# Editing a minibinder against a GCN5 N-acetyltransferase

The target, a GCN5 N-acetyltransferase from Bacillaceae: MDIRKAQQGDALGVAEVQVDTWHSTYSPIVPESYLQRMTYAGREKKWRKIIAAEQVYIASVPAEGIVGFIHGGPERSGLYAGFNQEVYALYIRKEHQGKGHGTRLLDAWRTGLLHRDVPVLVRVLEDNPACAFYEKKGAGRIDSQTVTIDGVDLEEAVYGWGDIRQIDF

The starting binder, 83 residues long: MKYEVRLNDFDEPVEKNSFEELKEYLKKNLKKDSSGQIRILKDGKSIGMLGSLLYEGNFYFASKSKKIKEEVIKKLKEFLKER

Co-folded model of the target and the binder:
Amino acid sequence: MDIRKAQQGDALGVAEVQVDTWHSTYSPIVPESYLQRMTYAGREKKWRKIIAAEQVYIASVPAEGIVGFIHGGPERSGLYAGFNQEVYALYIRKEHQGKGHGTRLLDAWRTGLLHRDVPVLVRVLEDNPACAFYEKKGAGRIDSQTVTIDGVDLEEAVYGWGDIRQIDF
Amino acid sequence: MKYEVRLNDFDEPVEKNSFEELKEYLKKNLKKDSSGQIRILKDGKSIGMLGSLLYEGNFYFASKSKKIKEEVIKKLKEFLKER
Repeated sequence: MDIRKAQQGDALGVAEVQVDTWHSTYSPIVPESYLQRMTYAGREKKWRKIIAAEQVYIASVPAEGIVGFIHGGPERSGLYAGFNQEVYALYIRKEHQGKGHGTRLLDAWRTGLLHRDVPVLVRVLEDNPACAFYEKKGAGRIDSQTVTIDGVDLEEAVYGWGDIRQIDF
Repeated sequence: MKYEVRLNDFDEPVEKNSFEELKEYLKKNLKKDSSGQIRILKDGKSIGMLGSLLYEGNFYFASKSKKIKEEVIKKLKEFLKER
């Protein structure tokens, strides 16, 4: 199993992981209409653009190709003063979960950050089991808020690390 | 309220001084592969964010104000029906 920075040729594999894990993770949580609009081709186009400009790392296995990825960068919302960086997405195919891939992806992404103290946040729907993963990796809950996705109100936790470089994974 | 817009994540943000100005900007510039977000500003501070899937009409919206969220969602849905 390899962890590496994504390249342009990885866009389809990342898109497939995103679409498949959104369905496997969010099917009972977010509106089905939202999930059904996610297509491999549409997401591949978006990921080609993202990979060209932003930090994406992938996990791959020889027999299956890309099985997970992480995407992060500058904090997008501006709602949490002092948090400069955000993990936007961390997804692992269900069959490959519980094998340390998420930890290795998070470690690869944080190693690419500047050495400055940078607080990092991540947003996770409350009903997503990934909340436990971030807590286990030393993130603390800094807020809980109602978000609206495709007209449906859902509860979202905001987790943060004061200095993600100081956490021993 | 003001609006700080990035239609692509590495673009410099563009500030709009009203929803009408935001609407005209989106009419001209929003594309199928846009990947950015819109911050809602009051007194220079972010009070909400619209993210991803704006072109598709399915969007993520977070705000500390339920009233502002409802107002902005209503206006945005009307715009998306019009385009």

The site on the target included a positively charged helical face bearing Arg37, Lys45, Lys46 and Lys49, a loop from Glu75 to Leu79, and a strand from Asp143 to Ile149. All structures and outcomes here were computed, so experiments might tell a different story. Each round edited the best design so far, called the incumbent, and was compared with it.

## Round 1: Asp9Glu and Asn58Glu

Asp9Glu with Asn58Glu came out behind in the prediction. In the binder's loops, residue 9 traded a salt bridge with target Arg76 for one with Lys46. Residue 58 formed a salt bridge with target Arg37, but lost contact with Tyr34 and put a negative charge beside Asp150, a repulsion that may have contributed.

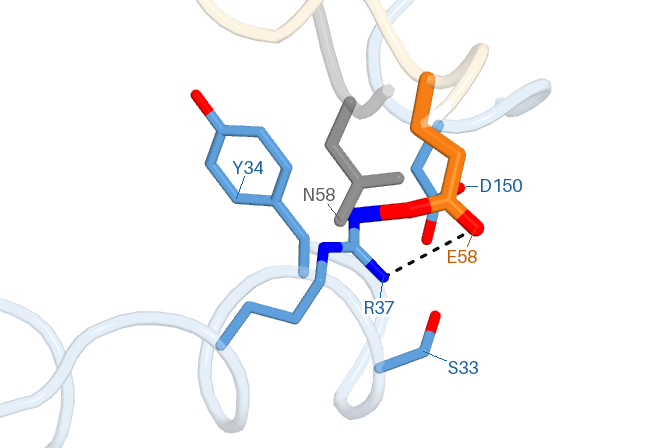
Asn58Glu near target Tyr34, Arg37 and Asp150, with the old side chain gray, the new one orange and target residues blue. Throughout, dashed lines are the polar contacts of just the one model drawn; the text counts only contacts that most of the models share.

## Round 2: Ser35Ile and Leu53Asp

Together, Ser35Ile and Leu53Asp improved predicted binding, and both loop edits were kept. Binder Ser35 had no steady partner, whereas isoleucine lay against target Lys46 and Ile50. Binder residue 53 exchanged packing against target Tyr34 for a salt bridge with Lys46. Added nonpolar contact, charge pairing or both could explain the gain.

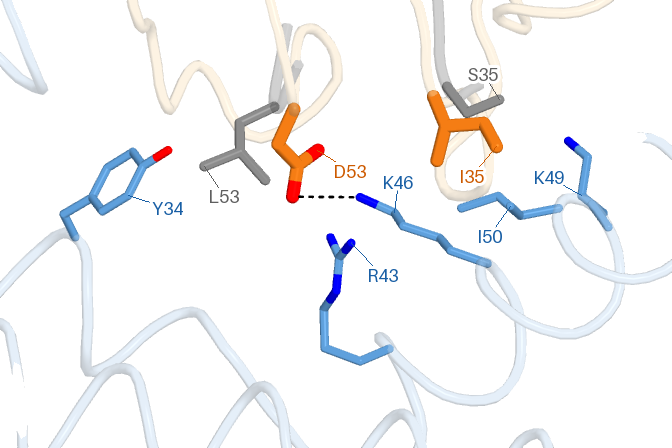
Ser35Ile and Leu53Asp with target Tyr34, Lys46 and Ile50.

## Round 3: Lys32Glu

Lys32Glu was predicted to strengthen binding and joined the incumbent. The binder's loop lysine had only grazed target Lys46, while glutamate rested against target Lys45 and formed a salt bridge with it. Reversing the charge probably turned repulsion from this lysine-rich helix into attraction.

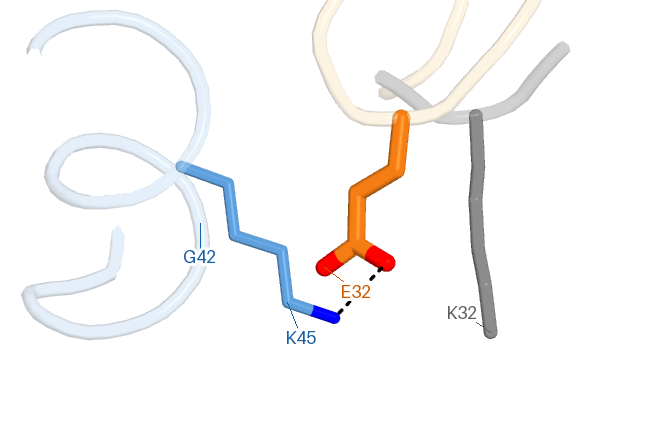
Lys32Glu beside target Gly42 and Lys45.

## Round 4: Ala62Glu

Ala62Glu left predicted binding essentially unchanged and was not kept. Reaching farther from the binder's fifth strand, glutamate made a salt bridge with target Arg123 and a hydrogen bond to Gln145. It also approached the like charge of target Glu156, against which binder Tyr60 stopped packing, so gains and costs may have cancelled.

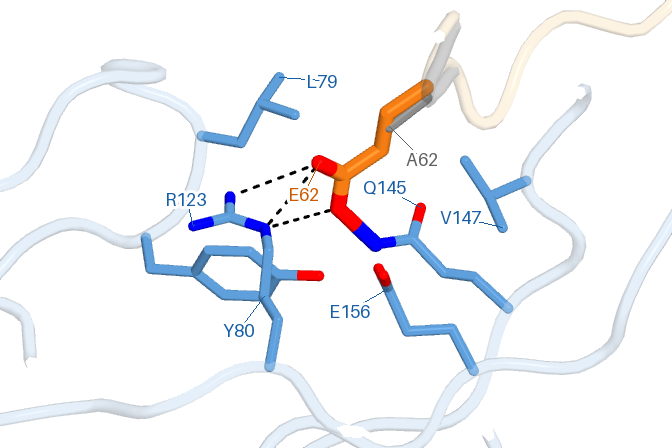
Ala62Glu among target Leu79, Arg123, Gln145 and Glu156.

## Round 5: Gln37Phe and Ser46Val

Gln37Phe and Ser46Val, on the binder's third and fourth strands, gave a poorer predicted binder. Phenylalanine leaned on target Arg76 just as glutamine had. Valine touched target Leu79 but, lacking a hydroxyl, lost serine's hydrogen bond to the Ser77 backbone. Binder Phe59 also lost contacts with target Asp150. Neither edit could be blamed alone.

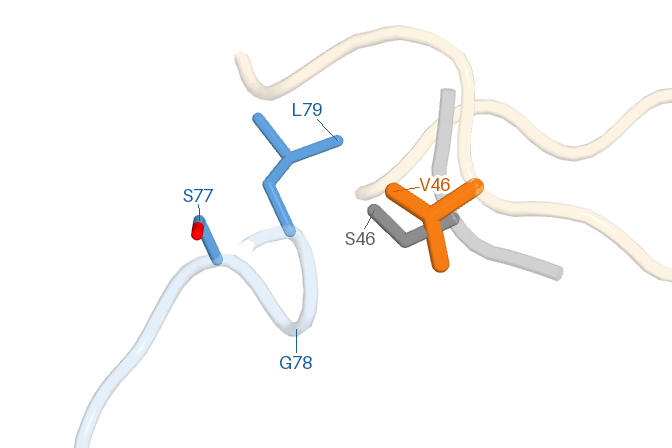
Ser46Val next to target Ser77, Gly78 and Leu79.

## Round 6: Asn8Ala, Asp33Gly, Phe61Trp and Lys69Met

The set Asn8Ala, Asp33Gly, Phe61Trp and Lys69Met was predicted to be severely damaging. Target Lys49 lost its hydrogen bond with binder Asn8 and its salt bridge with Asp33. In the binder's second helix, methionine could not replace Lys69's hydrogen bonds to target Thr146 and Thr148. Tryptophan added packing against Thr148, apparently too little to offset these losses.

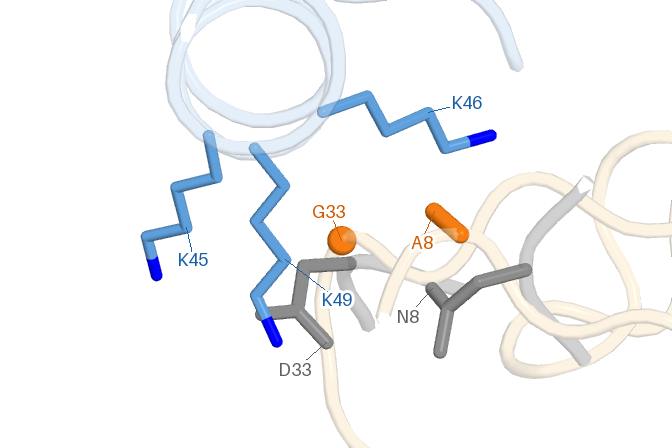
Asp33Gly and Asn8Ala with target Lys45, Lys46 and Lys49.

## Round 7: Phe10Met, Arg39Tyr, Ser52Gln and Lys64Val

Predicted binding was greatly reduced by Phe10Met, Arg39Tyr, Ser52Gln and Lys64Val. Binder Arg39 had hydrogen-bonded to the target backbone from Glu75 to Ser77, but tyrosine bonded only to Arg76. Valine gave up the salt bridge with target Asp143, and methionine lost packing against target Lys49 and Ala53. Binder residue 52 stayed peripheral. Several losses may have added up.

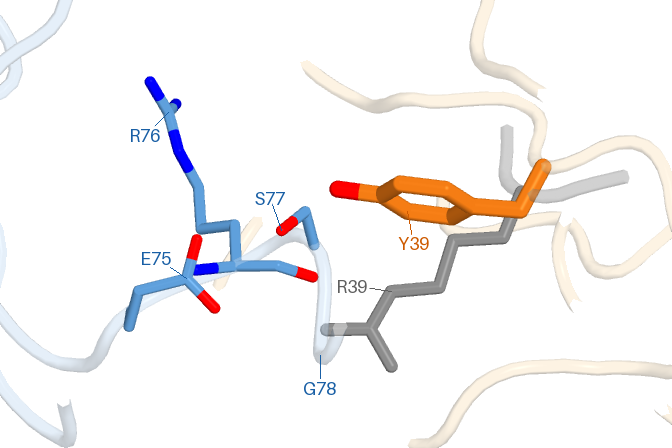
Arg39Tyr along the target loop from Glu75 to Gly78.

## Round 8: Ser46Val and Asn58Ser

Ser46Val with Asn58Ser was predicted to be tolerated, and the incumbent stayed. Valine again lost the hydrogen bond to target Ser77. Binder Ser58 kept a hydrogen bond to target Arg37 and added one to Asp150. A small neutral hydroxyl can sit between opposite charges, which perhaps offset any cost of valine.

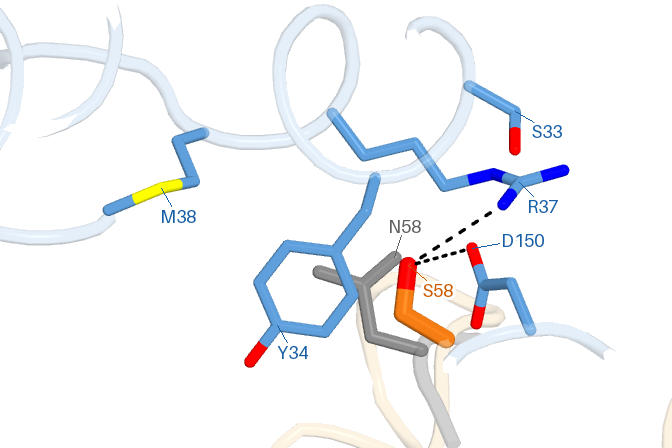
Asn58Ser near target Tyr34, Arg37 and Asp150.

## Round 9: Ser46Gln

On its own, Ser46Gln came out far behind in the prediction. Glutamine still bonded to the backbone of target Ser77, but binder Arg39 lost its hydrogen bonds to target Glu75 and Ser77. The longer side chain may have disturbed its neighbor's fit against the loop, so preserving a residue's own hydrogen bond was not enough.

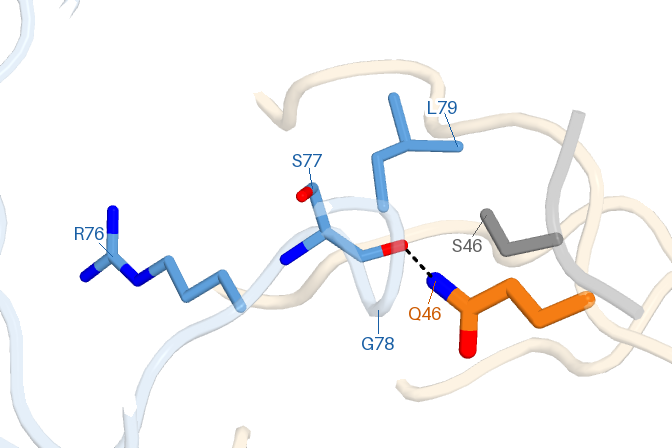
Ser46Gln along the target loop from Arg76 to Leu79.

## Round 10: Gln37Phe, Ile47Val, Met49Phe and Phe61Ile

Gln37Phe, Ile47Val, Met49Phe and Phe61Ile produced a better predicted binder, and all four strand edits were carried forward. Binder Ile61 retained the backbone pairing with target Thr148 and added packing against it. The new phenylalanines kept their predecessors' partners, perhaps offering target Arg76 a flatter surface, while binder Val47 only skimmed target Leu79. No edit was isolated, and Gln37Phe had also belonged to a losing pair.

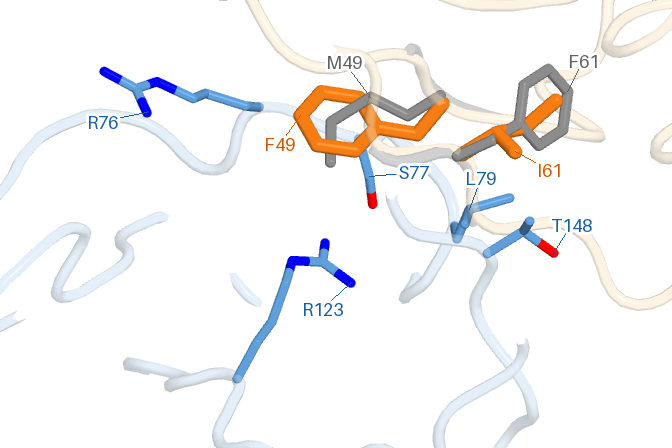
Met49Phe and Phe61Ile with target Arg76, Ser77 and Thr148.

## Round 11: Arg39Tyr and Phe49Tyr

Arg39Tyr with Phe49Tyr was predicted to weaken binding sharply. Binder Tyr39 again lacked the hydrogen bonds to target Glu75 and Ser77, and binder residue 49 lost contact with target Arg76. Both designs carrying Arg39Tyr fared badly, suggesting that a single hydroxyl could not replace arginine's spread of hydrogen-bond donors, although that edit was never tried alone.

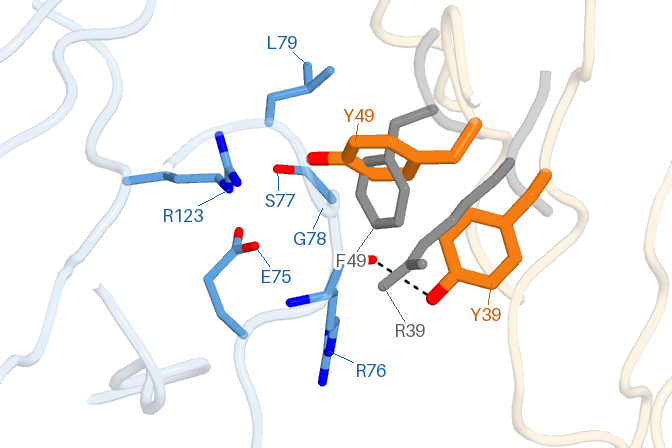
Arg39Tyr and Phe49Tyr near target Glu75, Arg76 and Ser77.

## Round 12: Ser34Arg, Val47Ala, Ile61Val and Ile73Leu

With Ser34Arg, Val47Ala, Ile61Val and Ile73Leu, the design fell far behind in the prediction. Binder loop residue 34 lost its backbone hydrogen bond to target Lys46 and brought positive charge toward the target's lysines, a plausible penalty. The shorter Val61 no longer packed against target Thr148. Contacts at binder positions 47 and 73 were unaltered.

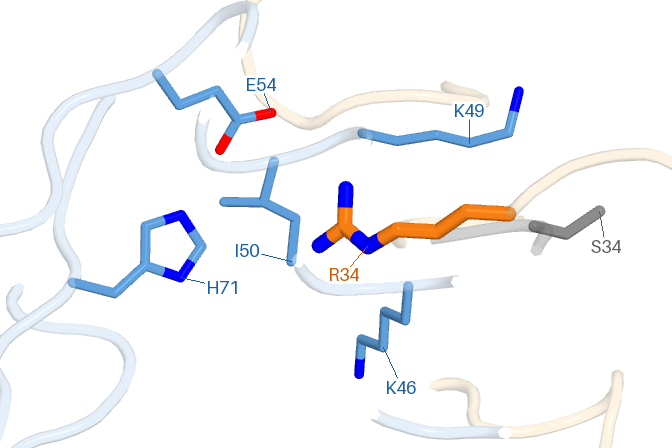
Ser34Arg near target Lys46, Lys49 and Ile50.

## Round 13: Asn8Gln and Ile35Met

Predicted binding was about the same after Asn8Gln and Ile35Met, so neither was adopted. Glutamine touched target Lys49 without hydrogen-bonding to it. Methionine stayed against target Lys46 and Ile50 and swapped Lys49 for Trp47, apparently filling the same nonpolar role as isoleucine.

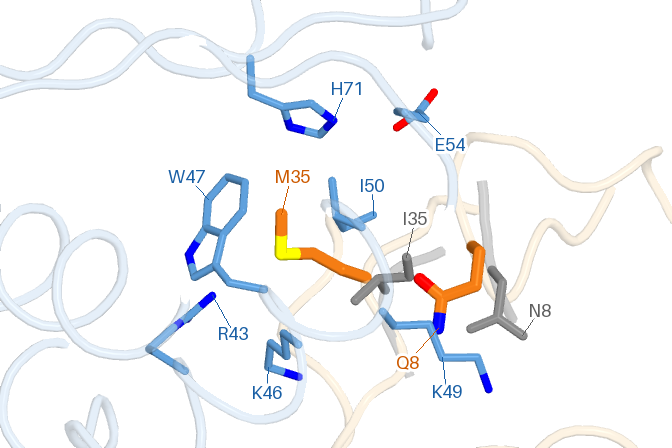
Ile35Met and Asn8Gln with target Lys46, Trp47, Lys49 and Ile50.

## Round 14: Val47Leu and Ile61Val

Val47Leu plus Ile61Val reduced predicted binding. Binder residue 47 remained at the fringe of target Leu79. Binder Val61 preserved the backbone hydrogen bond with target Thr148 but again lost the packing. Isoleucine's extra carbon may therefore have mattered, though an effect of leucine could not be excluded.

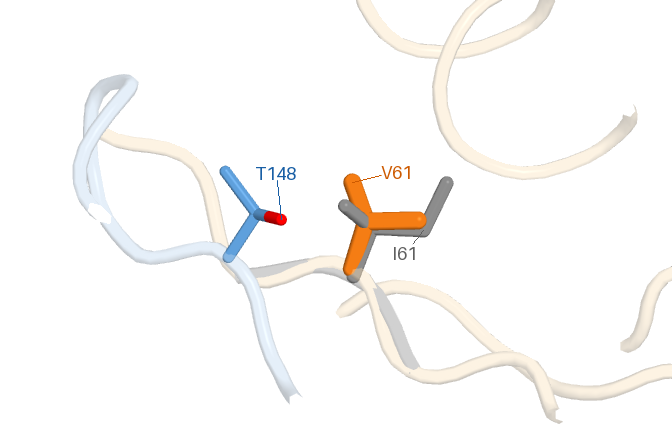
Ile61Val beside target Thr148.

## Round 15: Ile35Leu, Ser46Arg, Phe59Ile and Tyr60Phe

The combination of Ile35Leu, Ser46Arg, Phe59Ile and Tyr60Phe was predicted to be damaging. Binder Phe60 lacked the hydroxyl that had bonded to target Glu156, and binder Arg46 lost the bond to target Ser77. Leucine gave up packing against target Lys46, as did isoleucine against target Asp150. Because every edit removed something, the cause remained unresolved.

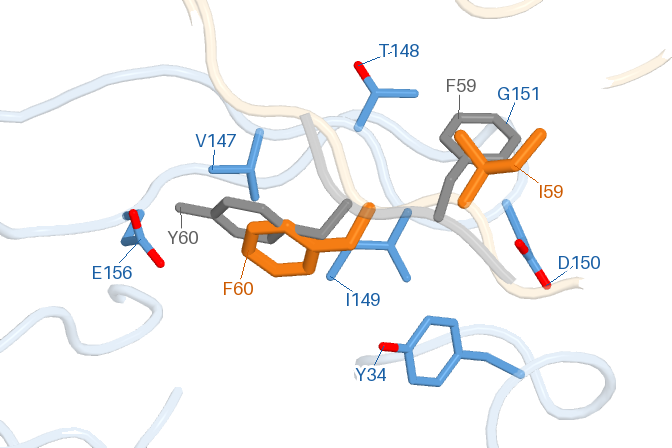
Tyr60Phe and Phe59Ile with target Val147, Ile149, Asp150 and Glu156.

## The resulting design

The best design came from round 10 and finished far ahead of the start in the prediction. It carried Lys32Glu, Ser35Ile, Gln37Phe, Ile47Val, Met49Phe, Leu53Asp and Phe61Ile.

Its sequence: MKYEVRLNDFDEPVEKNSFEELKEYLKKNLKEDSIGFIRILKDGKSVGFLGSDLYEGNFYIASKSKKIKEEVIKKLKEFLKER

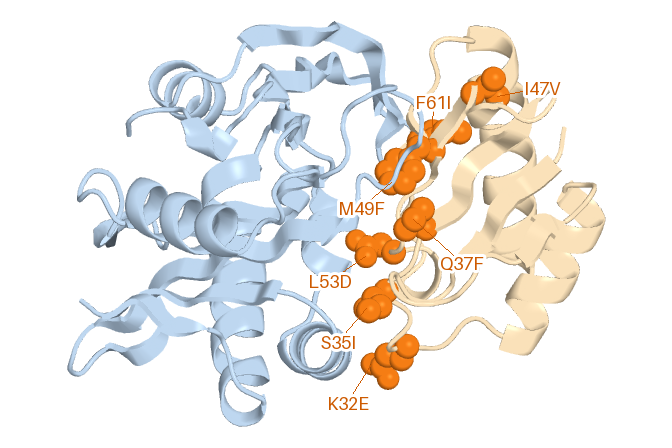
The whole final complex, with the target pale blue, the binder pale orange and side chains that differ from the start as orange spheres.

## What this target wants from a binder

Opposite the target's basic helix, the predictions favored acidic side chains, most clearly binder Glu32, with Asp33, Asp53 and Glu56 also forming salt bridges. A nonpolar isoleucine or methionine suited binder position 35.

Against the target loop around Arg76, they favored binder Arg39 bonding to the backbone and a small residue at position 46, preferably serine. Binder Phe37 and Phe49 covered target Arg76, though their benefit was seen only within a group.

Along the target strand, the favored design paired backbones through binder Phe59 and Ile61, packed Ile61 against target Thr148, and made polar contacts through binder Tyr60, Lys64 and Lys69.

The predictions argued most directly against glutamine at binder position 46. Combined edits also cautioned against tyrosine at 39, valine at 61, arginine at 34 or 46, and stripping polar partners from target Lys49. Designs that gained a salt bridge by placing glutamate beside target Asp150 or Glu156 showed no predicted benefit.